Biochemist: The target is a bacterial hydrogenase maturation protease.

Target sequence: MTSNATPFTVQLRSDGYLVLPVSLAQRFFPADTLLAMPRGNELWLLPTRGPGGGGLLLKQRNPAGDRSVLVREVLHDDGPTGDLPAFWDDERGALRVALVPASSMTTQMTTHSFTDIS

Starting binder: SDEDITRFPIELGKRTIHFVLIEPKGNKDLTDKEKREKIIKILKKYGYDKDKDLSRKEFKKIYEELSKEMPNLLEAYLFSKNGKLLQSAEKQ

Co-folded model of the target and the binder:
Amino acid sequence: MTSNATPFTVQLRSDGYLVLPVSLAQRFFPADTLLAMPRGNELWLLPTRGPGGGGLLLKQRNPAGDRSVLVREVLHDDGPTGDLPAFWDDERGALRVALVPASSMTTQMTTHSFTDIS
Amino acid sequence: SDEDITRFPIELGKRTIHFVLIEPKGNKDLTDKEKREKIIKILKKYGYDKDKDLSRKEFKKIYEELSKEMPNLLEAYLFSKNGKLLQSAEKQ
């Protein structure tokens, strides 16, 4: 269960690439590197300090500047693909991607999230 | 909000790795410096300062040894320099 006033949307492609919109990637991953940790029904993305600081490399994937990173190795083969909700956990310094379809997540979140958005 | 994530970039032999620990928030018996030193010592005990990979079985033993020093340890992750997840373990 997540409580998020302003969730983001990311796309998990069937080929195993996670696509981050350019604005999200620039905001939370300005050095274009990260660690990906599978934790239950979530994928946690922790920014690192750039190529010298290690991590998976975010690569530009389209003219709009969206970034992508290959995460297949840390995900289950039969997990969800497509648009997934995500939120930034500021206390832990991680983007938390819910590994459930956005429509299913919206149903589960209705009573918790919408009354807290203002 | 009840967990802390601590990242340890470590140079060990010819390699650079990231070791990540997840623990409950609250009182910690060890400082981050002490945790780093124990991680390095245990990895060297299993020969990870040499050109070898750690098996899943070896990493489970490493996790068990770390758990003796950090009894509330929840999860441990080992990443290569390039961010590939090499091994992980969690409290059963």

Structural biologist: Every structure and binding outcome here is predicted, not measured.

Biochemist: What do the binder mutations D2E and E3S do?

Structural biologist: This design is expected to be a weaker binder than the start, so neither stays. Position 2 grazes target R92 either way, but serine loses E3's salt bridge with target R39 and backbone hydrogen bond to R92, a likely cost. Binder R7 also loses its hydrogen bond to target P47.

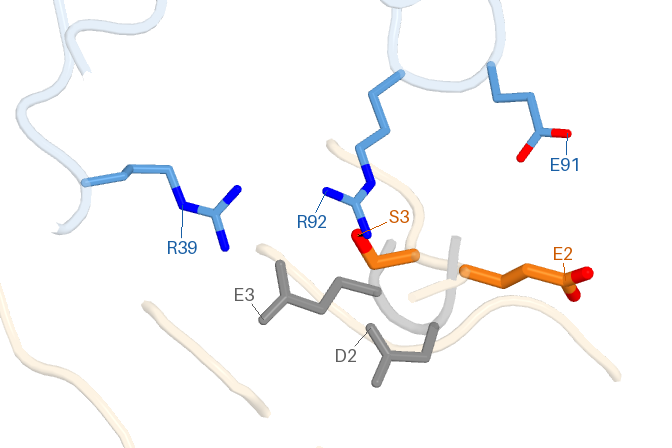
E3S and D2E near target R39, E91 and R92, with old side chains gray, new ones orange and target residues blue. Dashes in these pictures mark polar contacts in a single prediction; the text goes by what most predictions agree on, which may be fewer bonds.

Biochemist: And D2I with I22T?

Structural biologist: A far weaker binder is expected, so the start stands. I22, on the binder's second strand, rests against target R39, which the smaller threonine hardly reaches. That probably matters more than position 2, whose contact remains marginal.

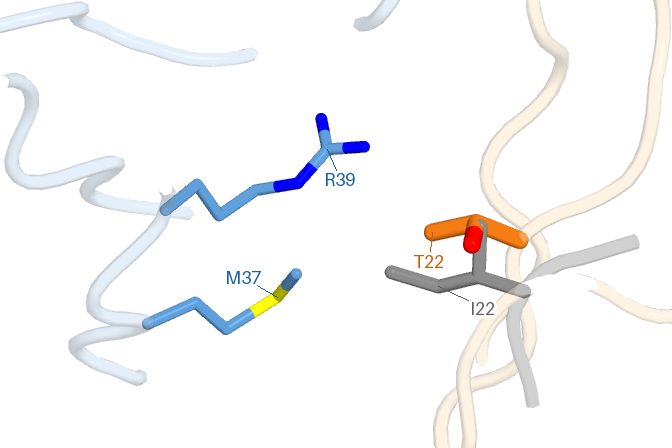
I22T beside target M37 and R39.

Biochemist: What about R7K with K81N?

Structural biologist: This is expected to be a stronger binder and becomes the best design so far. The contacts don't explain why. On the first strand, lysine keeps arginine's contact with target L46 and hydrogen bond to the P47 backbone, while loop residue 81 keeps its backbone bond with target G55.

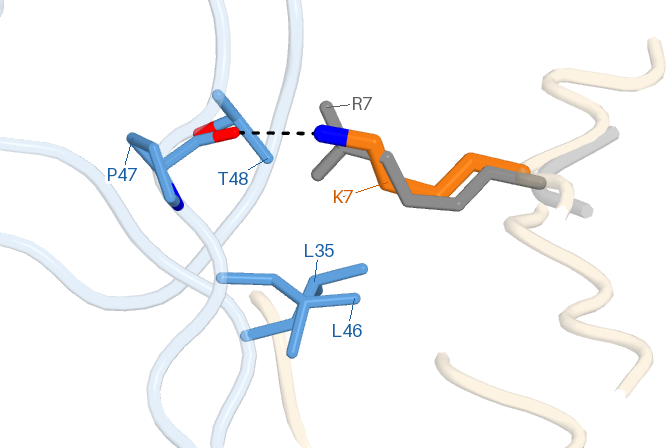
R7K with target L35, L46, P47 and T48.

Biochemist: Building on that, what does E3L do?

Structural biologist: It gives a weaker predicted binder and is dropped. Leucine gains a backbone hydrogen bond to target R92, which apparently cannot replace this first-strand glutamate's salt bridge with target R39.

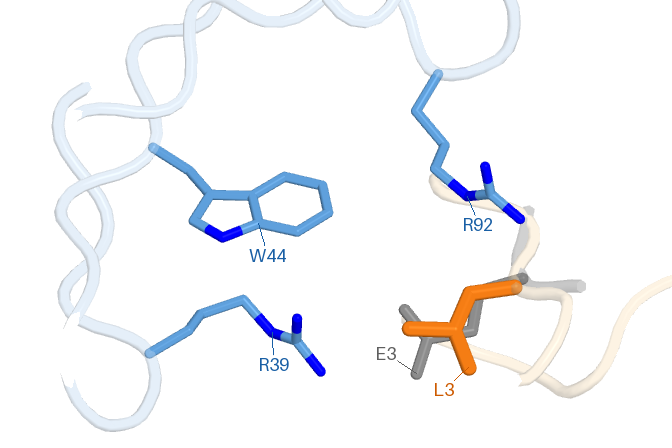
E3L near target R39, W44 and R92.

Biochemist: How do D2L and Y77L fare?

Structural biologist: The design is expected to be a much weaker binder, so both go. Position 2 no longer puts a negative charge near target E91. On the third strand, leucine still meets target M37 but lacks tyrosine's hydroxyl for bonding to the P38 backbone. Binder V20 also loses contact with M37, and either loss could contribute.

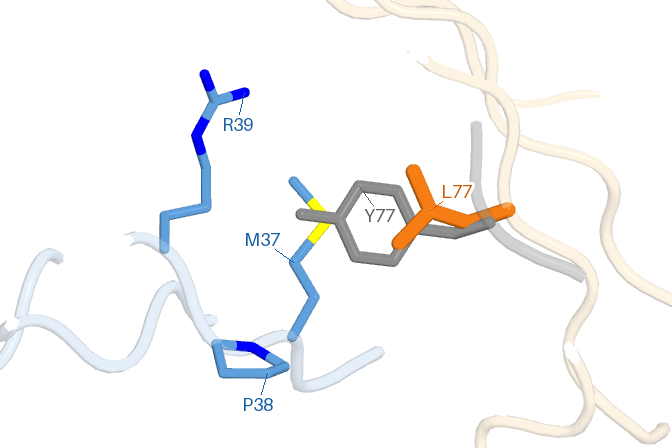
Y77L alongside target M37, P38 and R39.

Biochemist: And D2E alone?

Structural biologist: Predicted binding is about the same, and D2 stays. The longer loop side chain brushes target R92 instead of sitting near E91, suggesting that the like-charge pairing costs little.

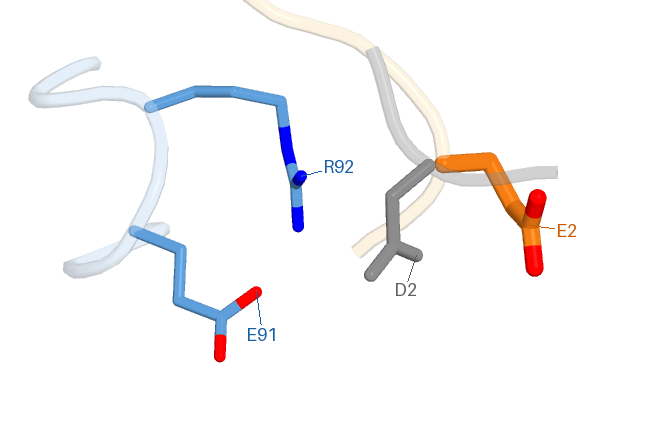
D2E near target E91 and R92.

Biochemist: What happens with G83Q?

Structural biologist: Little change in binding is expected, so glycine remains. It skims target L35, G55 and L56 from a loop, whereas glutamine finds no steady partner. Binder N81 loses its bond to target G55, perhaps offset by new contacts from binder T16 and H18.

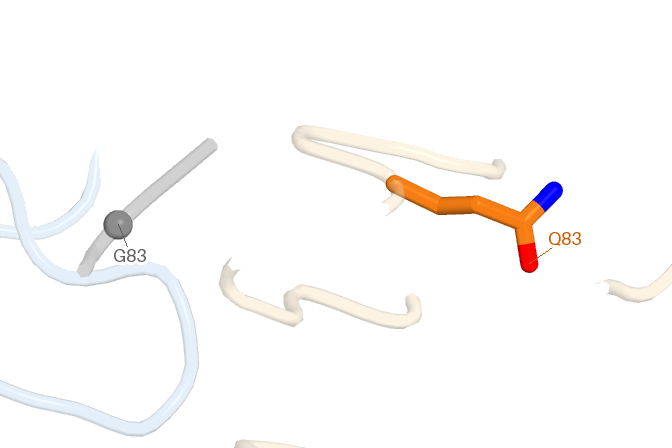
G83Q, with the old binder laid onto the new pose.

Biochemist: What about I5T with I22Y?

Structural biologist: That is expected to be a far weaker binder and is discarded. Binder I5 lies against target W44 and R92, and I22 against target R39. The variant cannot be placed reliably, so disrupted packing from a polar threonine or bulky tyrosine is only an inference.

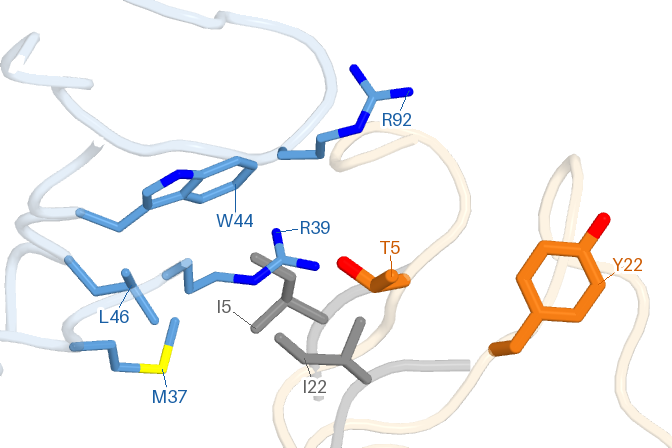
I5T and I22Y laid onto the earlier pose, near target M37, R39, W44, L46 and R92.

Biochemist: And E3R?

Structural biologist: The prediction is a much weaker binder, so E3 stays. Its salt bridge gives way to a positive charge beside target R39. Repulsion would explain why this costs more than leucine does.

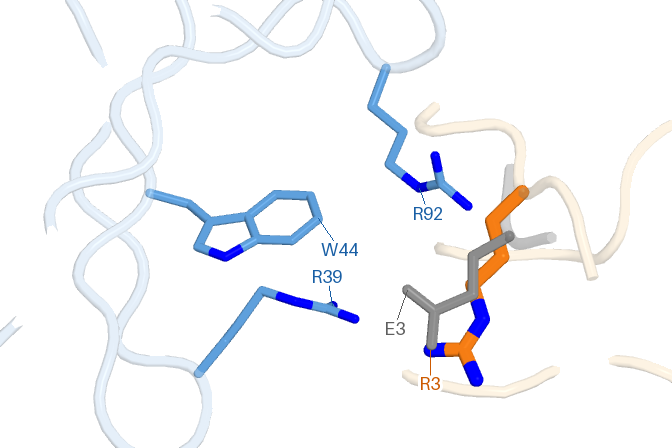
E3R with target R39, W44 and R92.

Biochemist: How does I22D do?

Structural biologist: It is expected to be a far weaker binder and is set aside. An acid near target R39 might seem attractive, but no dependable binding arrangement emerges. As the threonine and tyrosine designs also hint, isoleucine's nonpolar shape probably suits the arginine's hydrocarbon stem.

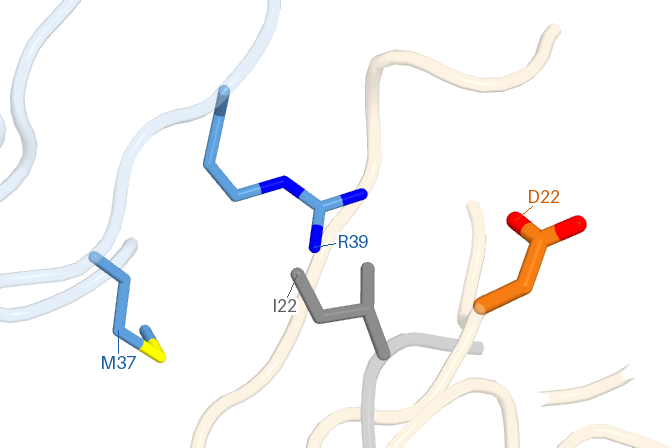
I22D beside target M37 and R39.

Biochemist: What do V20Y and G83V give?

Structural biologist: A far weaker predicted binder, so neither is kept. Second-strand V20 normally sits against target M37, and G83 just reaches the target surface. Either larger residue might crowd the interface, but the variant's placement is too uncertain to tell.

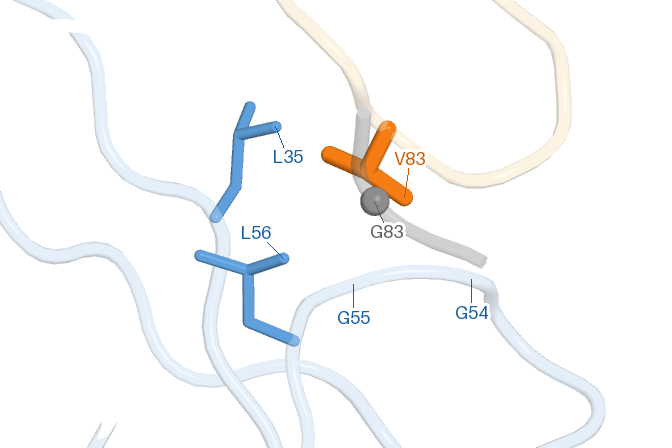
G83V near target L35, G54, G55 and L56.

Biochemist: And D2N with K7P?

Structural biologist: This design is expected to be a weaker binder and is dropped. Asparagine removes the charge near target E91, while proline loses lysine's contacts with target L46 and P47. Proline may also distort the strand, though its effect isn't isolated.

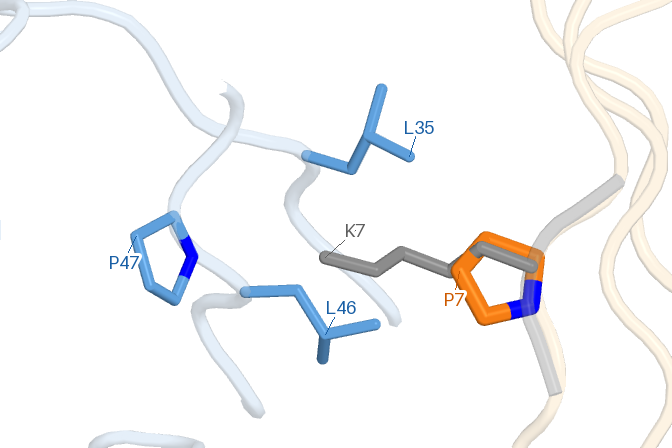
K7P with target L35, L46 and P47.

Biochemist: What does H18N do?

Structural biologist: A stronger binder is expected, making this the best design so far. On the second strand, asparagine preserves histidine's hydrogen bond to the backbone of target G53 and adds contact with L35. The smaller amide may fit more comfortably there.

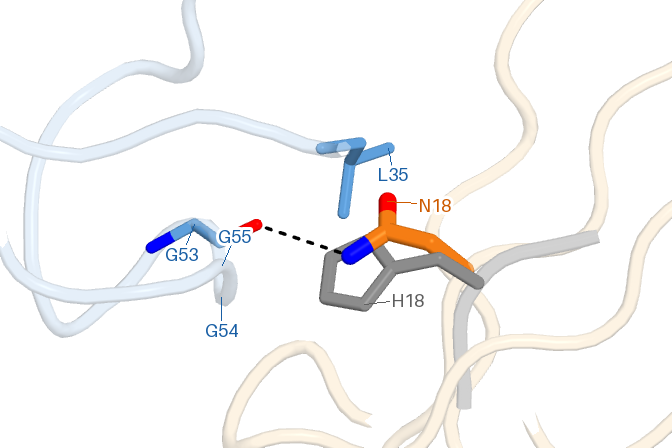
H18N beside target L35, G53, G54 and G55.

Biochemist: How about M70I?

Structural biologist: Predicted binding is essentially unchanged, and methionine stays. Neither residue at this loop position steadily contacts the target.

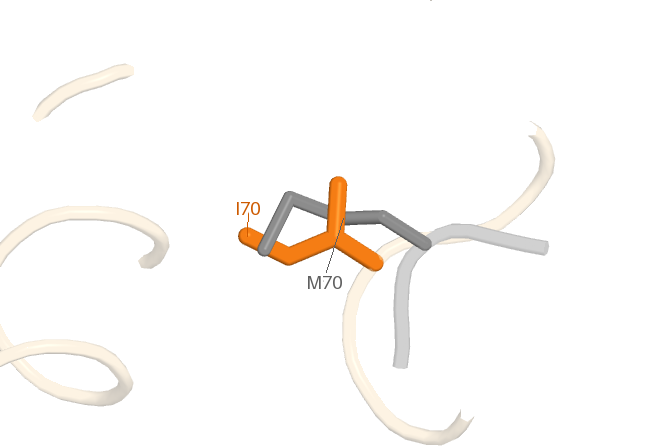
M70I, with no target residue close enough to draw.

Biochemist: And S1Q with F79M?

Structural biologist: The pair is expected to make a much weaker binder and is discarded. Binder S1 has a backbone hydrogen bond to target R92, and third-strand F79 covers target L35, A36 and M37. Losing that ring is a plausible cause, but the mutations aren't separated and the new contacts are uncertain.

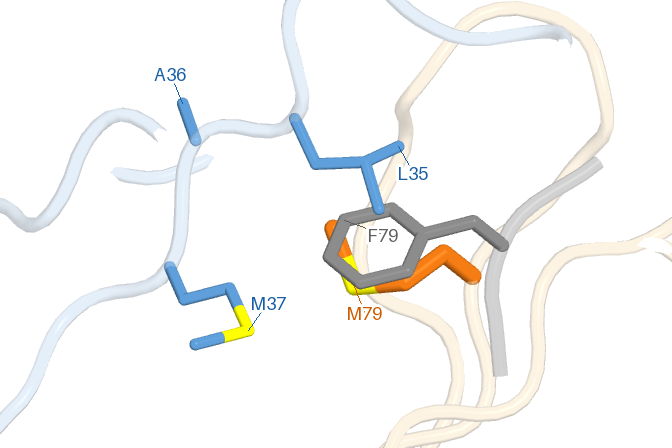
F79M alongside target L35, A36 and M37.

Biochemist: What happens with P9H?

Structural biologist: It is expected to be a stronger binder and becomes the best design so far. Proline has no steady target contact, whereas histidine hydrogen-bonds to the backbones of target G52 and G53 and nestles against G53. Glycines leave their backbone accessible, which probably rewards a polar side chain reaching from the first strand.

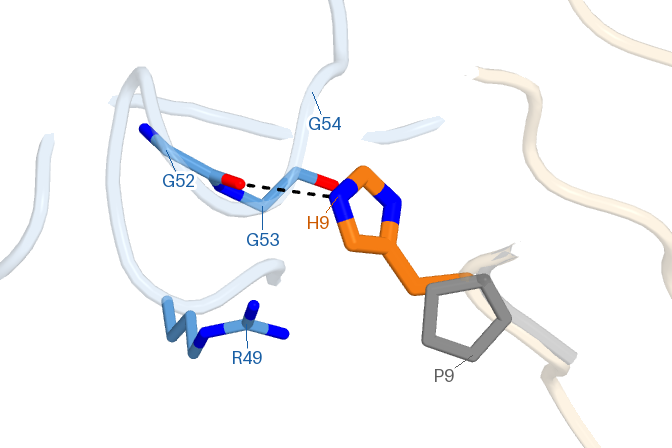
P9H near target R49, G52, G53 and G54.

Biochemist: And F79Y?

Structural biologist: About equal binding is predicted, so F79 stays. Tyrosine still covers target L35 and A36 and hydrogen-bonds to the A36 backbone, but it and binder V20 lose contact with target M37. With new contacts from binder I22 and Y77, gains and losses seem to balance.

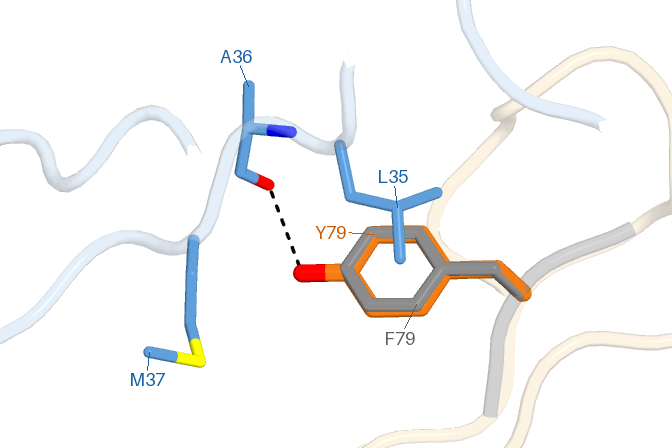
F79Y alongside target L35, A36 and M37.

Biochemist: What about E75A?

Structural biologist: A weaker binder is expected, so glutamate remains. Alanine hardly reaches target R39 from the third strand, and the lost salt bridge probably outweighs a hydrogen bond regained between binder Y77 and target P38.

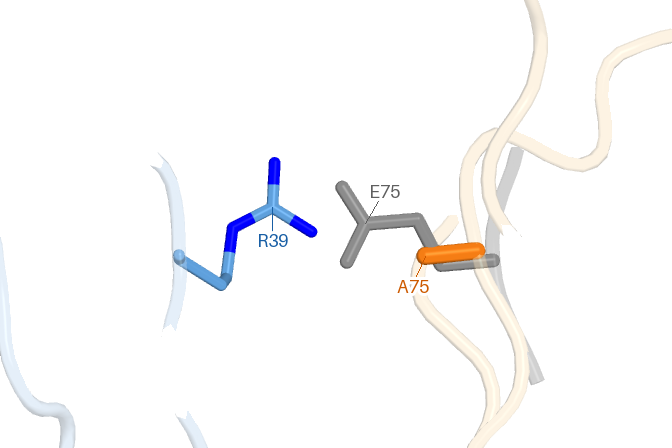
E75A beside target R39.

Biochemist: Which design is best overall?

Structural biologist: The one carrying R7K, P9H, H18N and K81N. It is expected to be a far stronger binder than the start, with a confidently predicted interface.

Final binder: SDEDITKFHIELGKRTINFVLIEPKGNKDLTDKEKREKIIKILKKYGYDKDKDLSRKEFKKIYEELSKEMPNLLEAYLFSNNGKLLQSAEKQ

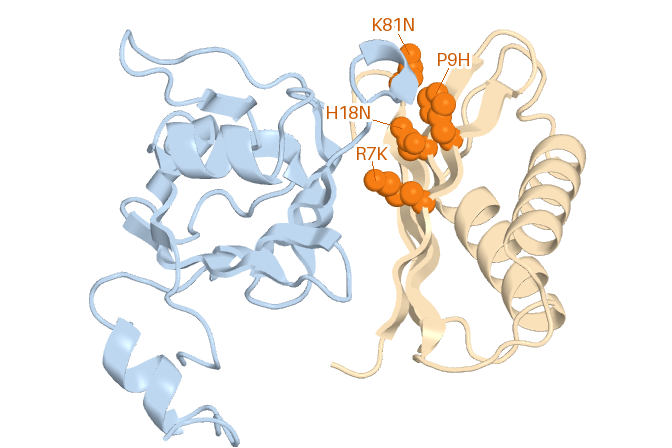
The final complex, with the target pale blue, the binder pale orange and side chains that differ from the start as orange spheres.

Biochemist: So what does this target want from a binder?

Structural biologist: The predictions favor a sheet with a nonpolar face: binder I5 against target W44, V20 and Y77 against M37, I22 against R39, and an aromatic ring at 79 over L35 and A36. Binder L85, never varied, adds contact with target P38 and V74.

Around that face, they favor acids at binder positions 3 and 75 to pair with target R39, and side chains that hydrogen-bond to the target's backbone: binder K7 to P47, H9 to G52 and G53, and N18 to G53.

They disfavor removing either acid, a positive charge at binder position 3, or aspartate at 22. Paired mutations also caution, less firmly, against proline at 7, bulk at 20 or 22, threonine at 5 or 22, and losing the ring at 77 or 79.